Mutating a helical minibinder against UPF0250 protein ABB29_12590

The starting design is a 64-residue minibinder that lays its second helix across the strands of its target, UPF0250 protein ABB29_12590 from Xanthomonadales. All structures and binding effects described here are computed predictions, not experimental measurements.

Target sequence: MDISSDNPDHGFQFPGTFELSAMGAANTGLEVELPTLLSKAGLDVLREKISWKHSSNGKYVSVRIAFRAENREQYDAAHAALREHPEVKWTL

Starting design: SSPIIRPLERQLKQAQRDLAMYKRKLAKSTSKKNSARYEDIIDDLGLLIQGMKETLVWLRRNLQ

In silico complex, binder last:
Amino acid sequence: MDISSDNPDHGFQFPGTFELSAMGAANTGLEVELPTLLSKAGLDVLREKISWKHSSNGKYVSVRIAFRAENREQYDAAHAALREHPEVKWTL
Amino acid sequence: SSPIIRPLERQLKQAQRDLAMYKRKLAKSTSKKNSARYEDIIDDLGLLIQGMKETLVWLRRNLQ
């Protein structure tokens, strides 16, 4: 399920700070890997606003990442990087 | 409301209905294989529902 694949801006204002989250299997290092992936893609990741939560049984982890985007293209690139990661099951 | 917020609210409601359904299936299950499968689905949905709620809070706070 992917609610951030919306093409229009829909009230997003650029430049600005945005959040995305992605979920996948726990204990695969996503908490470190996903923020790093966004940084390597050129996004300005707000390291103090990275958080994660494990599912009740501990099988899954959701990683929430804040980043600055100058325009819609940067936002879409961040979202695509997360969504296309082979270990990511869903993004929000 | 925002064209992003209303669809997410609907998706949250559907996920909550699905969670209730799988909890009922788990309660009635007599198969170890099916019970393990339902528990996995419930675990996923729980995290997804929490994520949707947090995203809605962010969107309502940050969109006009």

Along helix 2, Asp40, Asp43, Asp44, Glu54 and Thr55 make polar contacts with the target, while Leu47, Leu48, Met52 and Trp58 rest on its strands. Leu59 and Leu63, together with Ile4 from helix 1, meet a loop around target Phe12. Target residues are labelled as such throughout, and all others belong to the binder. The starting design is the current lead until a variant outranks it.

1. Asp44Met and Leu47His both alter helix 2. Asp44 forms a salt bridge with target Lys89 and a hydrogen bond with target Trp90, while Leu47 nestles among target Met23, Lys53, Ser55, Tyr60, Val61 and Ser62. In prediction, the variant looks like a far worse binder than the current lead. It has no reliable placement on the target. Lost charge pairing, poorer hydrophobic packing or both could be responsible.

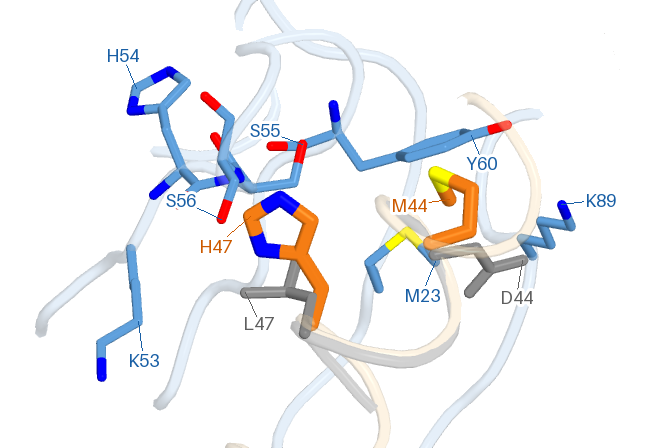
Leu47His and Asp44Met are laid onto the earlier pose, with old side chains gray, new ones orange and target residues, including Met23, Tyr60 and Lys89, blue. The close-ups each come from a single predicted structure, whose polar contacts are dashed; some don't hold up in repeat predictions, and the text doesn't count them.

2. Leu47Gly removes that same leucine side chain, and Met52Gln replaces a helix 2 contact with target Leu92. Relative to the current lead, the pair is predicted to bind far worse. How it would sit is uncertain. Both mutations take away nonpolar surface, and glycine may also loosen the helix.

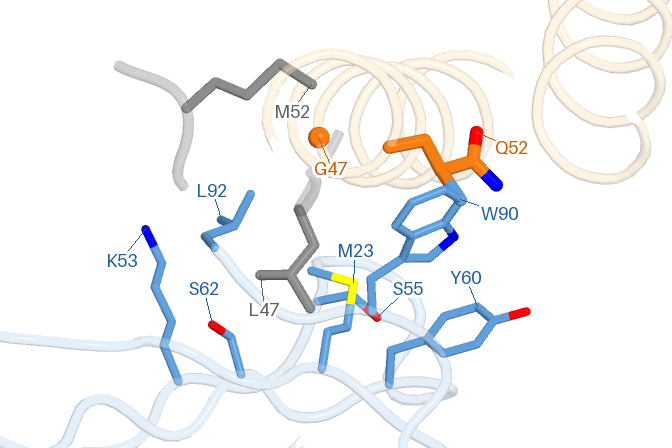
Leu47Gly and Met52Gln are shown with target Met23, Tyr60, Trp90 and Leu92.

3. Pro7Lys changes a helix 1 residue that has no lasting contact with the target. Here is the prediction for this variant: it binds far better, and it becomes the current lead. Lys7 has no lasting contact either. Elsewhere, Asp44 trades packing against target Lys89 for target Met23, Leu47 reaches target His54, and Ile4 leaves target Phe12. These small shifts hardly explain the gain. More plausibly, replacing proline, which cannot donate a backbone hydrogen bond, steadies helix 1.

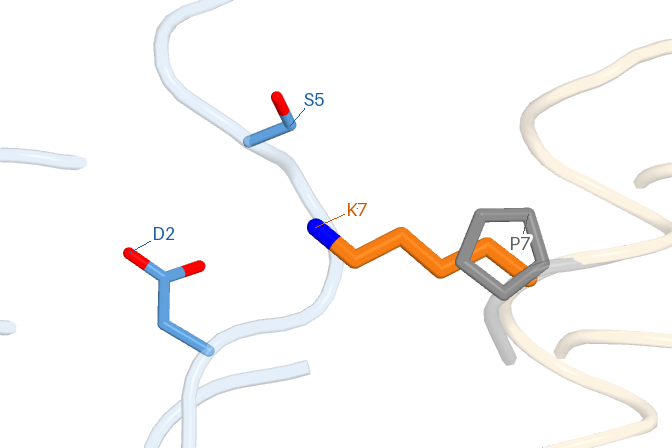
Pro7Lys is shown with target Asp2 and Ser5.

4. Asp43Ser and Leu48Tyr both lie on helix 2. Asp43 hydrogen-bonds to target Ser55 and the backbone of target Ser56 and Asn57, while Leu48 leans on target Trp90 and Leu92. If you make both mutations, predicted binding goes down sharply. Ser43 bonds to target Ser55 and Asn57 but loses the backbone bonds, and Tyr48 keeps the leucine's partners. A looser hold on the target loop or the tyrosine's bulk may be the cost.

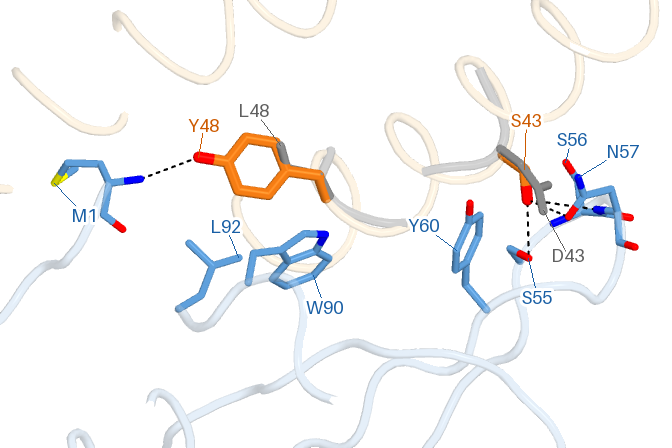
Asp43Ser and Leu48Tyr appear with target Ser55, Asn57, Trp90 and Leu92.

5. Leu8Val shortens a helix 1 contact with target Ile3, and Leu47Glu replaces the leucine lying against target Tyr60 and its neighbours. Modelled binding deteriorates greatly after these mutations. No dependable bound arrangement emerges. Burying a charge at position 47 is probably expensive, though Leu8Val may contribute.

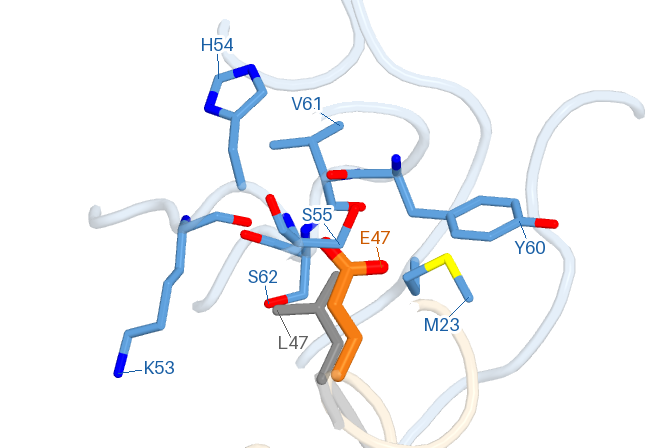
Leu47Glu is laid onto the earlier pose among target Met23, Lys53, Tyr60 and Ser62.

6. Asp40Val and Leu48Val put two valines into helix 2. Asp40 forms a salt bridge with target Lys59, and Leu48 touches target Trp90 and Leu92. The modelled variant looks like a far worse binder than the current lead. Its contacts cannot be assigned with confidence, but valine lacks both aspartate's charge and leucine's reach, and either loss could matter.

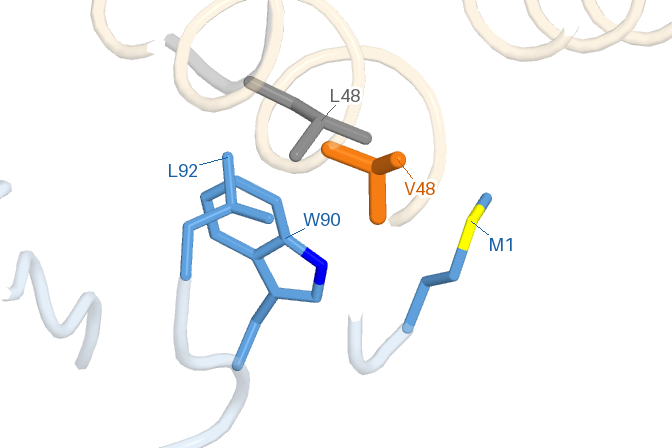
Leu48Val is shown with target Met1, Trp90 and Leu92.

7. Thr55Ile replaces the helix 2 threonine that hydrogen-bonds to target Arg64. Relative to the current lead, it is expected to bind far worse. Its position on the target is unresolved. Both side chains are beta-branched, so the missing hydroxyl or the added bulk is the likely cause.

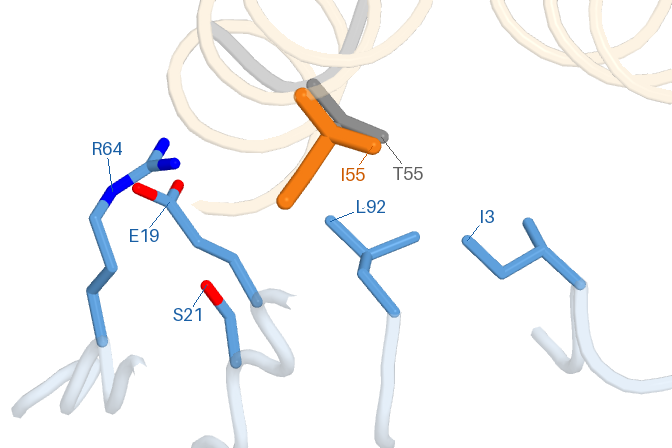
Thr55Ile appears with target Glu19, Ser21, Arg64 and Leu92.

8. Leu63Lys changes the end of helix 2, where leucine lies against target Phe12. The prediction here is that the variant binds far worse. Lys63 instead hydrogen-bonds to the backbone of target His10 and Gly11. Such bonds compete with water and probably do not repay the loss of nonpolar contact with an aromatic ring.

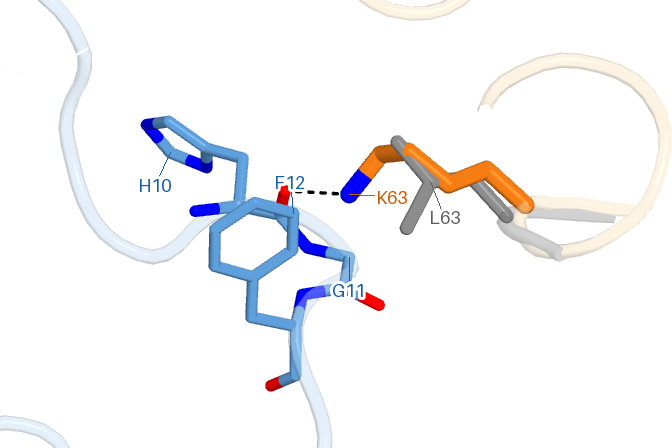
Leu63Lys is shown with target His10, Gly11 and Phe12.

9. Asp40Thr replaces the acidic partner of target Lys59, and Leu47Met swaps the leucine beside target Tyr60 for another hydrophobic residue. Make these two mutations, and computed binding falls steeply. The model settles on no clear pose. The missing charge could be enough, so this trial cannot show whether methionine is tolerated at position 47.

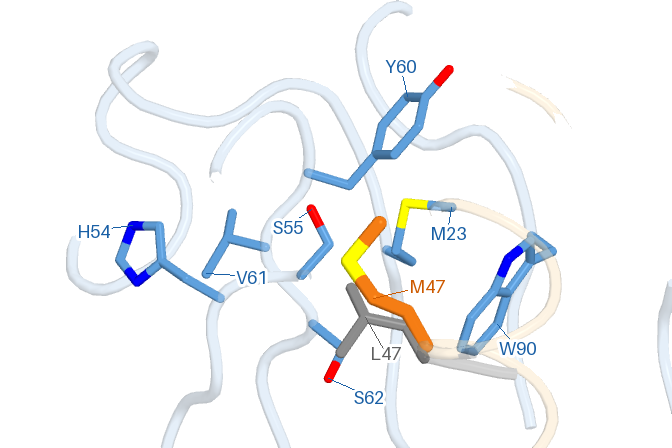
Leu47Met is laid onto the earlier pose among target Met23, Tyr60, Ser62 and Trp90.

10. Ile4His changes a helix 1 residue that touches target His10. Predicted binding remains comparable, and the current lead is kept. His4 touches target Asn7 instead, which suggests that one peripheral contact can stand in for another.

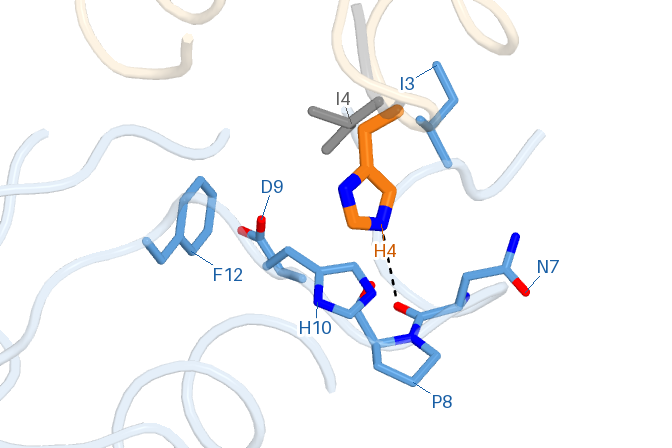
Ile4His appears with target Asn7, His10 and Phe12.

11. Ser2Gln alters a loop residue that grazes target His10, and Gly51Trp adds a large ring where the helix 2 backbone hydrogen-bonds to target Arg64. In prediction, this looks like a far worse binder than the current lead. Gln2 has no persistent partner, while Trp51 spreads over target residues including Ser21, Met23, Ser62 and Trp90. The binder shifts, separating Asp40 from target Lys59 and breaking the bond from Asp43 to target Ser55. The ring probably levers the helix out of place, so added contact need not mean a better fit.

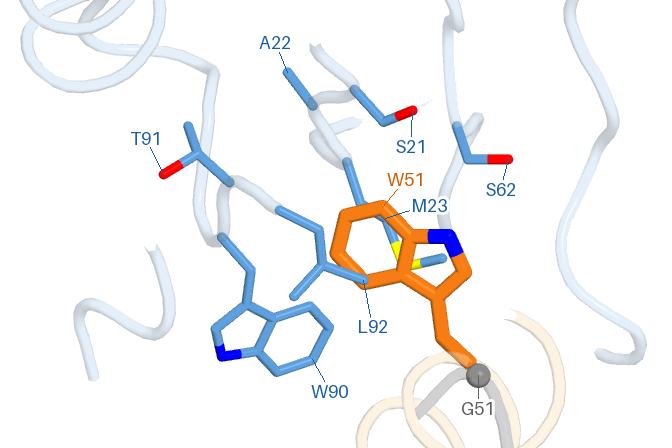
Gly51Trp is shown with target Ser21, Met23 and Trp90, with the old binder laid onto the new pose.

12. Asp44Ala and Gln50Lys change helix 2, where Asp44 engages target Met23, Tyr60, Lys89 and Trp90, and Gln50 rests against target Lys53. Relative to the current lead, the pair is predicted to bind far worse. Ala44 keeps only target Tyr60, Lys50 just brushes target Lys53, and Asp43 and Leu47 lose some packing. Lost polar bonds and repulsion between the lysines are both plausible causes.

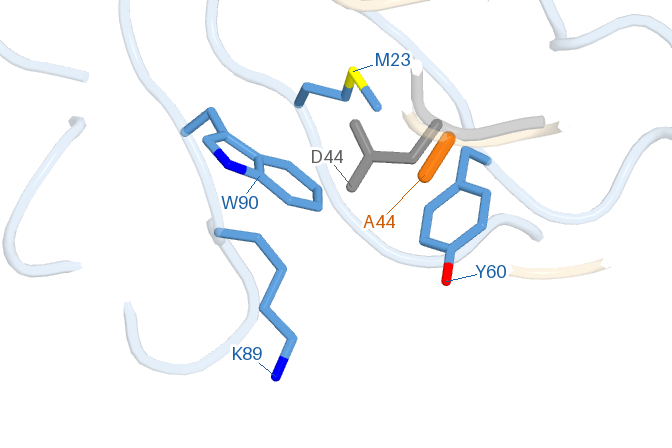
Asp44Ala appears with target Met23, Tyr60, Lys89 and Trp90.

13. Asp43Ile replaces the aspartate that hydrogen-bonds to the target loop from Ser55 to Asn57. The computed verdict is that this variant binds far worse. No trustworthy pose results. Isoleucine's side chain cannot accept hydrogen bonds, so, as the serine in trial 4 also suggests, this loop appears to need a carboxylate.

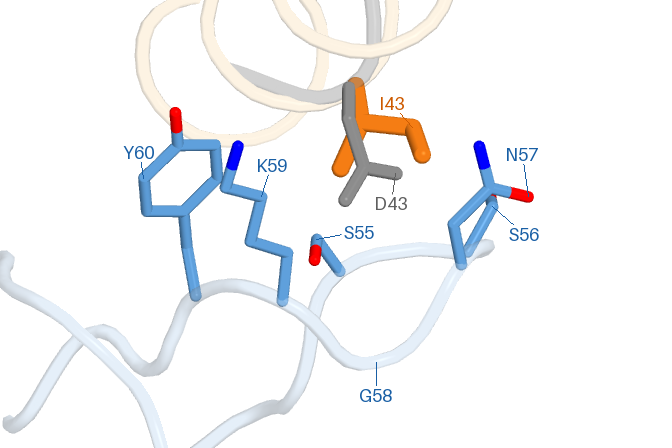
Asp43Ile is laid onto the earlier pose beside target Ser55, Ser56, Asn57 and Tyr60.

14. Gly51Asp and Trp58Arg add charges to helix 2. Gly51 bonds through its backbone to target Arg64, and Trp58 covers target Phe18 and Glu19. If you make both mutations, predicted binding goes down. Asp51 hydrogen-bonds to target Ser62 and touches target Trp90, while Arg58 pairs with target Glu19 but comes close to the positive target Arg64. That repulsion, lost aromatic packing or crowding at position 51 may outweigh the new bonds.

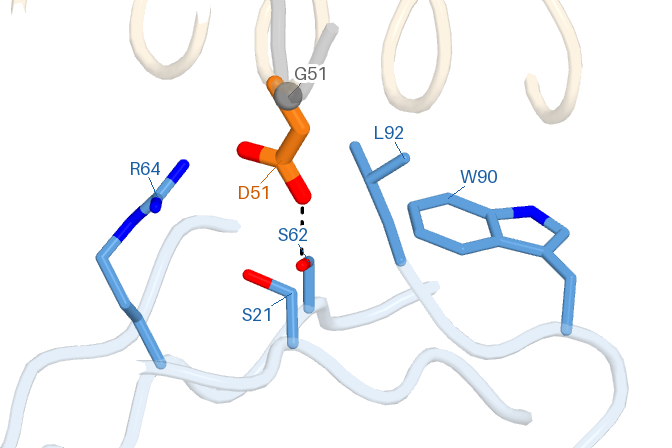
Gly51Asp is shown with target Ser62, Arg64 and Trp90.

15. Ile4Thr changes the helix 1 contact with target His10, and Glu39Gln neutralizes a helix 2 residue that skims target Asn57. Modelled binding deteriorates severely. The variant cannot be placed reliably, and the modest contacts of the original residues do not explain so large a drop.

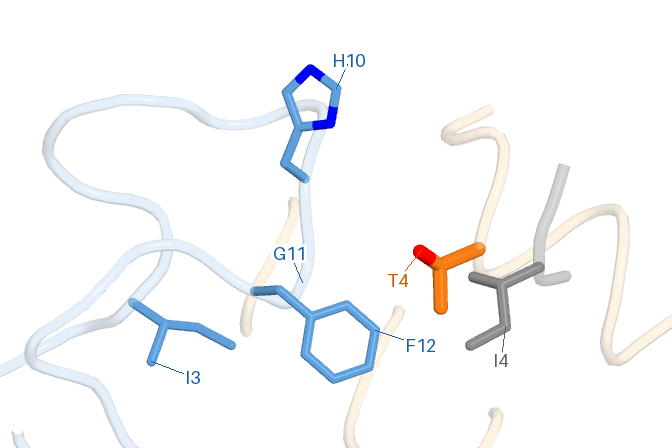
Ile4Thr appears with target Ile3, His10, Gly11 and Phe12.

16. Asp40Leu, alone, replaces the salt-bridge partner of target Lys59. The variant looks like a far worse binder than the current lead in the model, and its bound position is unclear. Leucine suits helices well, so the likeliest cause is the missing negative charge, a loss shared with the valine and threonine variants.

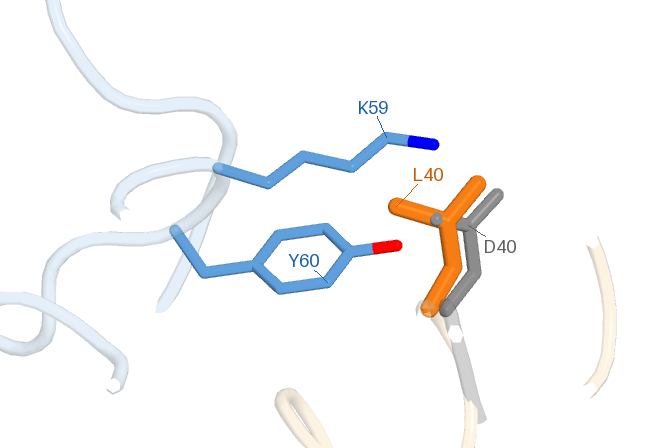
Asp40Leu is laid onto the earlier pose beside target Lys59 and Tyr60.

17. Gln11Lys changes a helix 1 residue lying against target Met1. Relative to the current lead, it is expected to bind about the same, and it is not carried forward. Lys11 holds no regular contact, so touching the tip of the target chain probably contributes little.

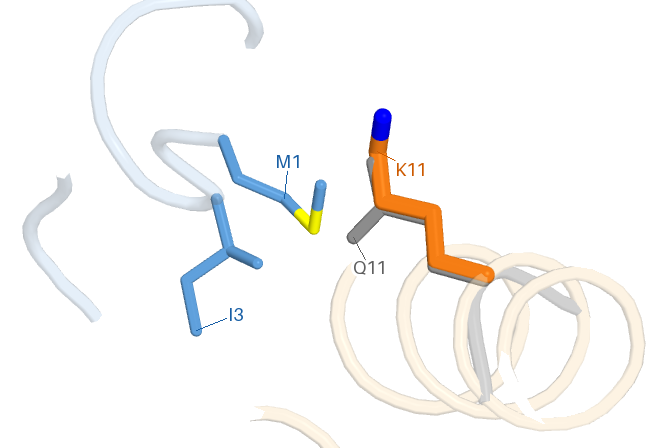
Gln11Lys is shown with target Met1 and Ile3.

18. Glu54Leu replaces the helix 2 glutamate that forms salt bridges with target Lys53 and Arg64. The prediction for this variant is that it binds worse. Leu54 still lies against target Arg64, but nonpolar contact seems a poor substitute for charge pairing at this basic patch.

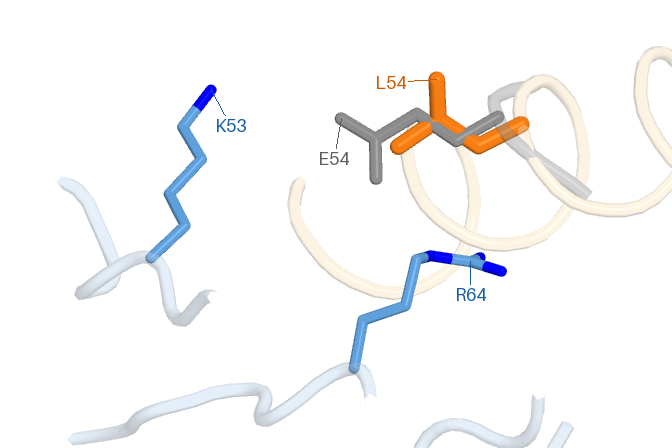
Glu54Leu appears with target Lys53 and Arg64.

19. Asp44Glu lengthens the acid that bonds to target Lys89 and Trp90, and Gln50Asp places an acid where glutamine touches target Lys53. If you make both mutations, predicted binding goes up, and the variant becomes the current lead. Glu44 keeps the aspartate's interactions and adds packing against target Lys89, while Asp50 forms a salt bridge with target Lys53. Nearby, Asp40 gains a hydrogen bond to target Tyr60, and Asp43 to the backbone of target Lys59. Longer reach and better charge matching may both help, but their effects cannot be separated.

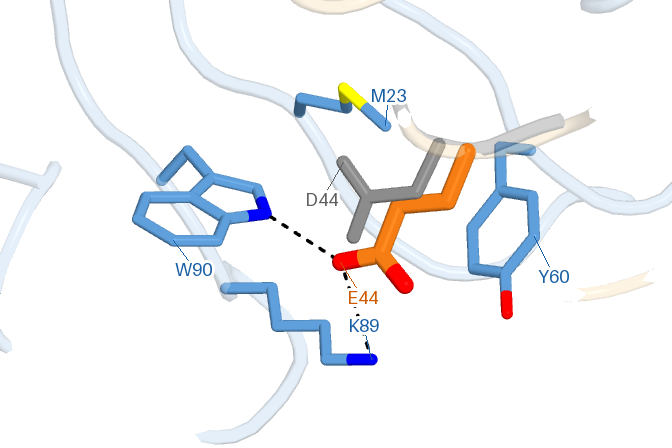
Asp44Glu is shown with target Met23, Tyr60, Lys89 and Trp90.

The best design overall carries Pro7Lys, Asp44Glu and Gln50Asp and is predicted to bind far better than the start. Its interface is modelled with confidence, and in this complex Lys7 also forms a salt bridge with target Asp6.

Final design: SSPIIRKLERQLKQAQRDLAMYKRKLAKSTSKKNSARYEDIIDELGLLIDGMKETLVWLRRNLQ

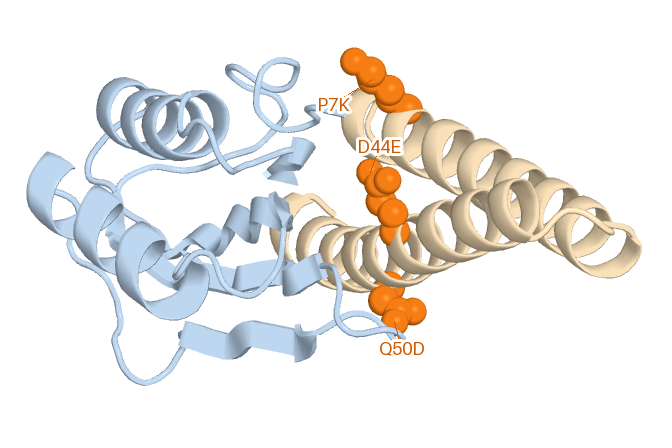
The whole final complex shows the target in pale blue and the binder in pale orange, with side chains that differ from the start as orange spheres.

Against this target, the predictions favor a strongly acidic face on helix 2. Asp40 meets target Lys59, Asp43 holds the target loop around Ser55, and Glu54 spans target Lys53 and Arg64. A hydrophobic replacement at any one of these lowers predicted binding, most sharply at positions 40 and 43. Glu44 and Asp50, favored as a pair, extend the pattern by engaging target Lys89 and Lys53.

The predictions also favor a small polar threonine at position 55 for target Arg64 and a nonpolar leucine at position 63 for target Phe12. Hydrophobic Leu47, Leu48, Met52 and Trp58 seem worth keeping against the strands, as does glycine at position 51, although these are only ever changed alongside another mutation. Helix 1 tolerates histidine at position 4 and lysine at position 11, and lysine is strongly preferred over proline at position 7. What the predictions discourage is a helix breaker there, loss of the interface acids, bulk at positions 51 and 55, charges in the hydrophobic contacts, and positive side chains facing the target's basic patch.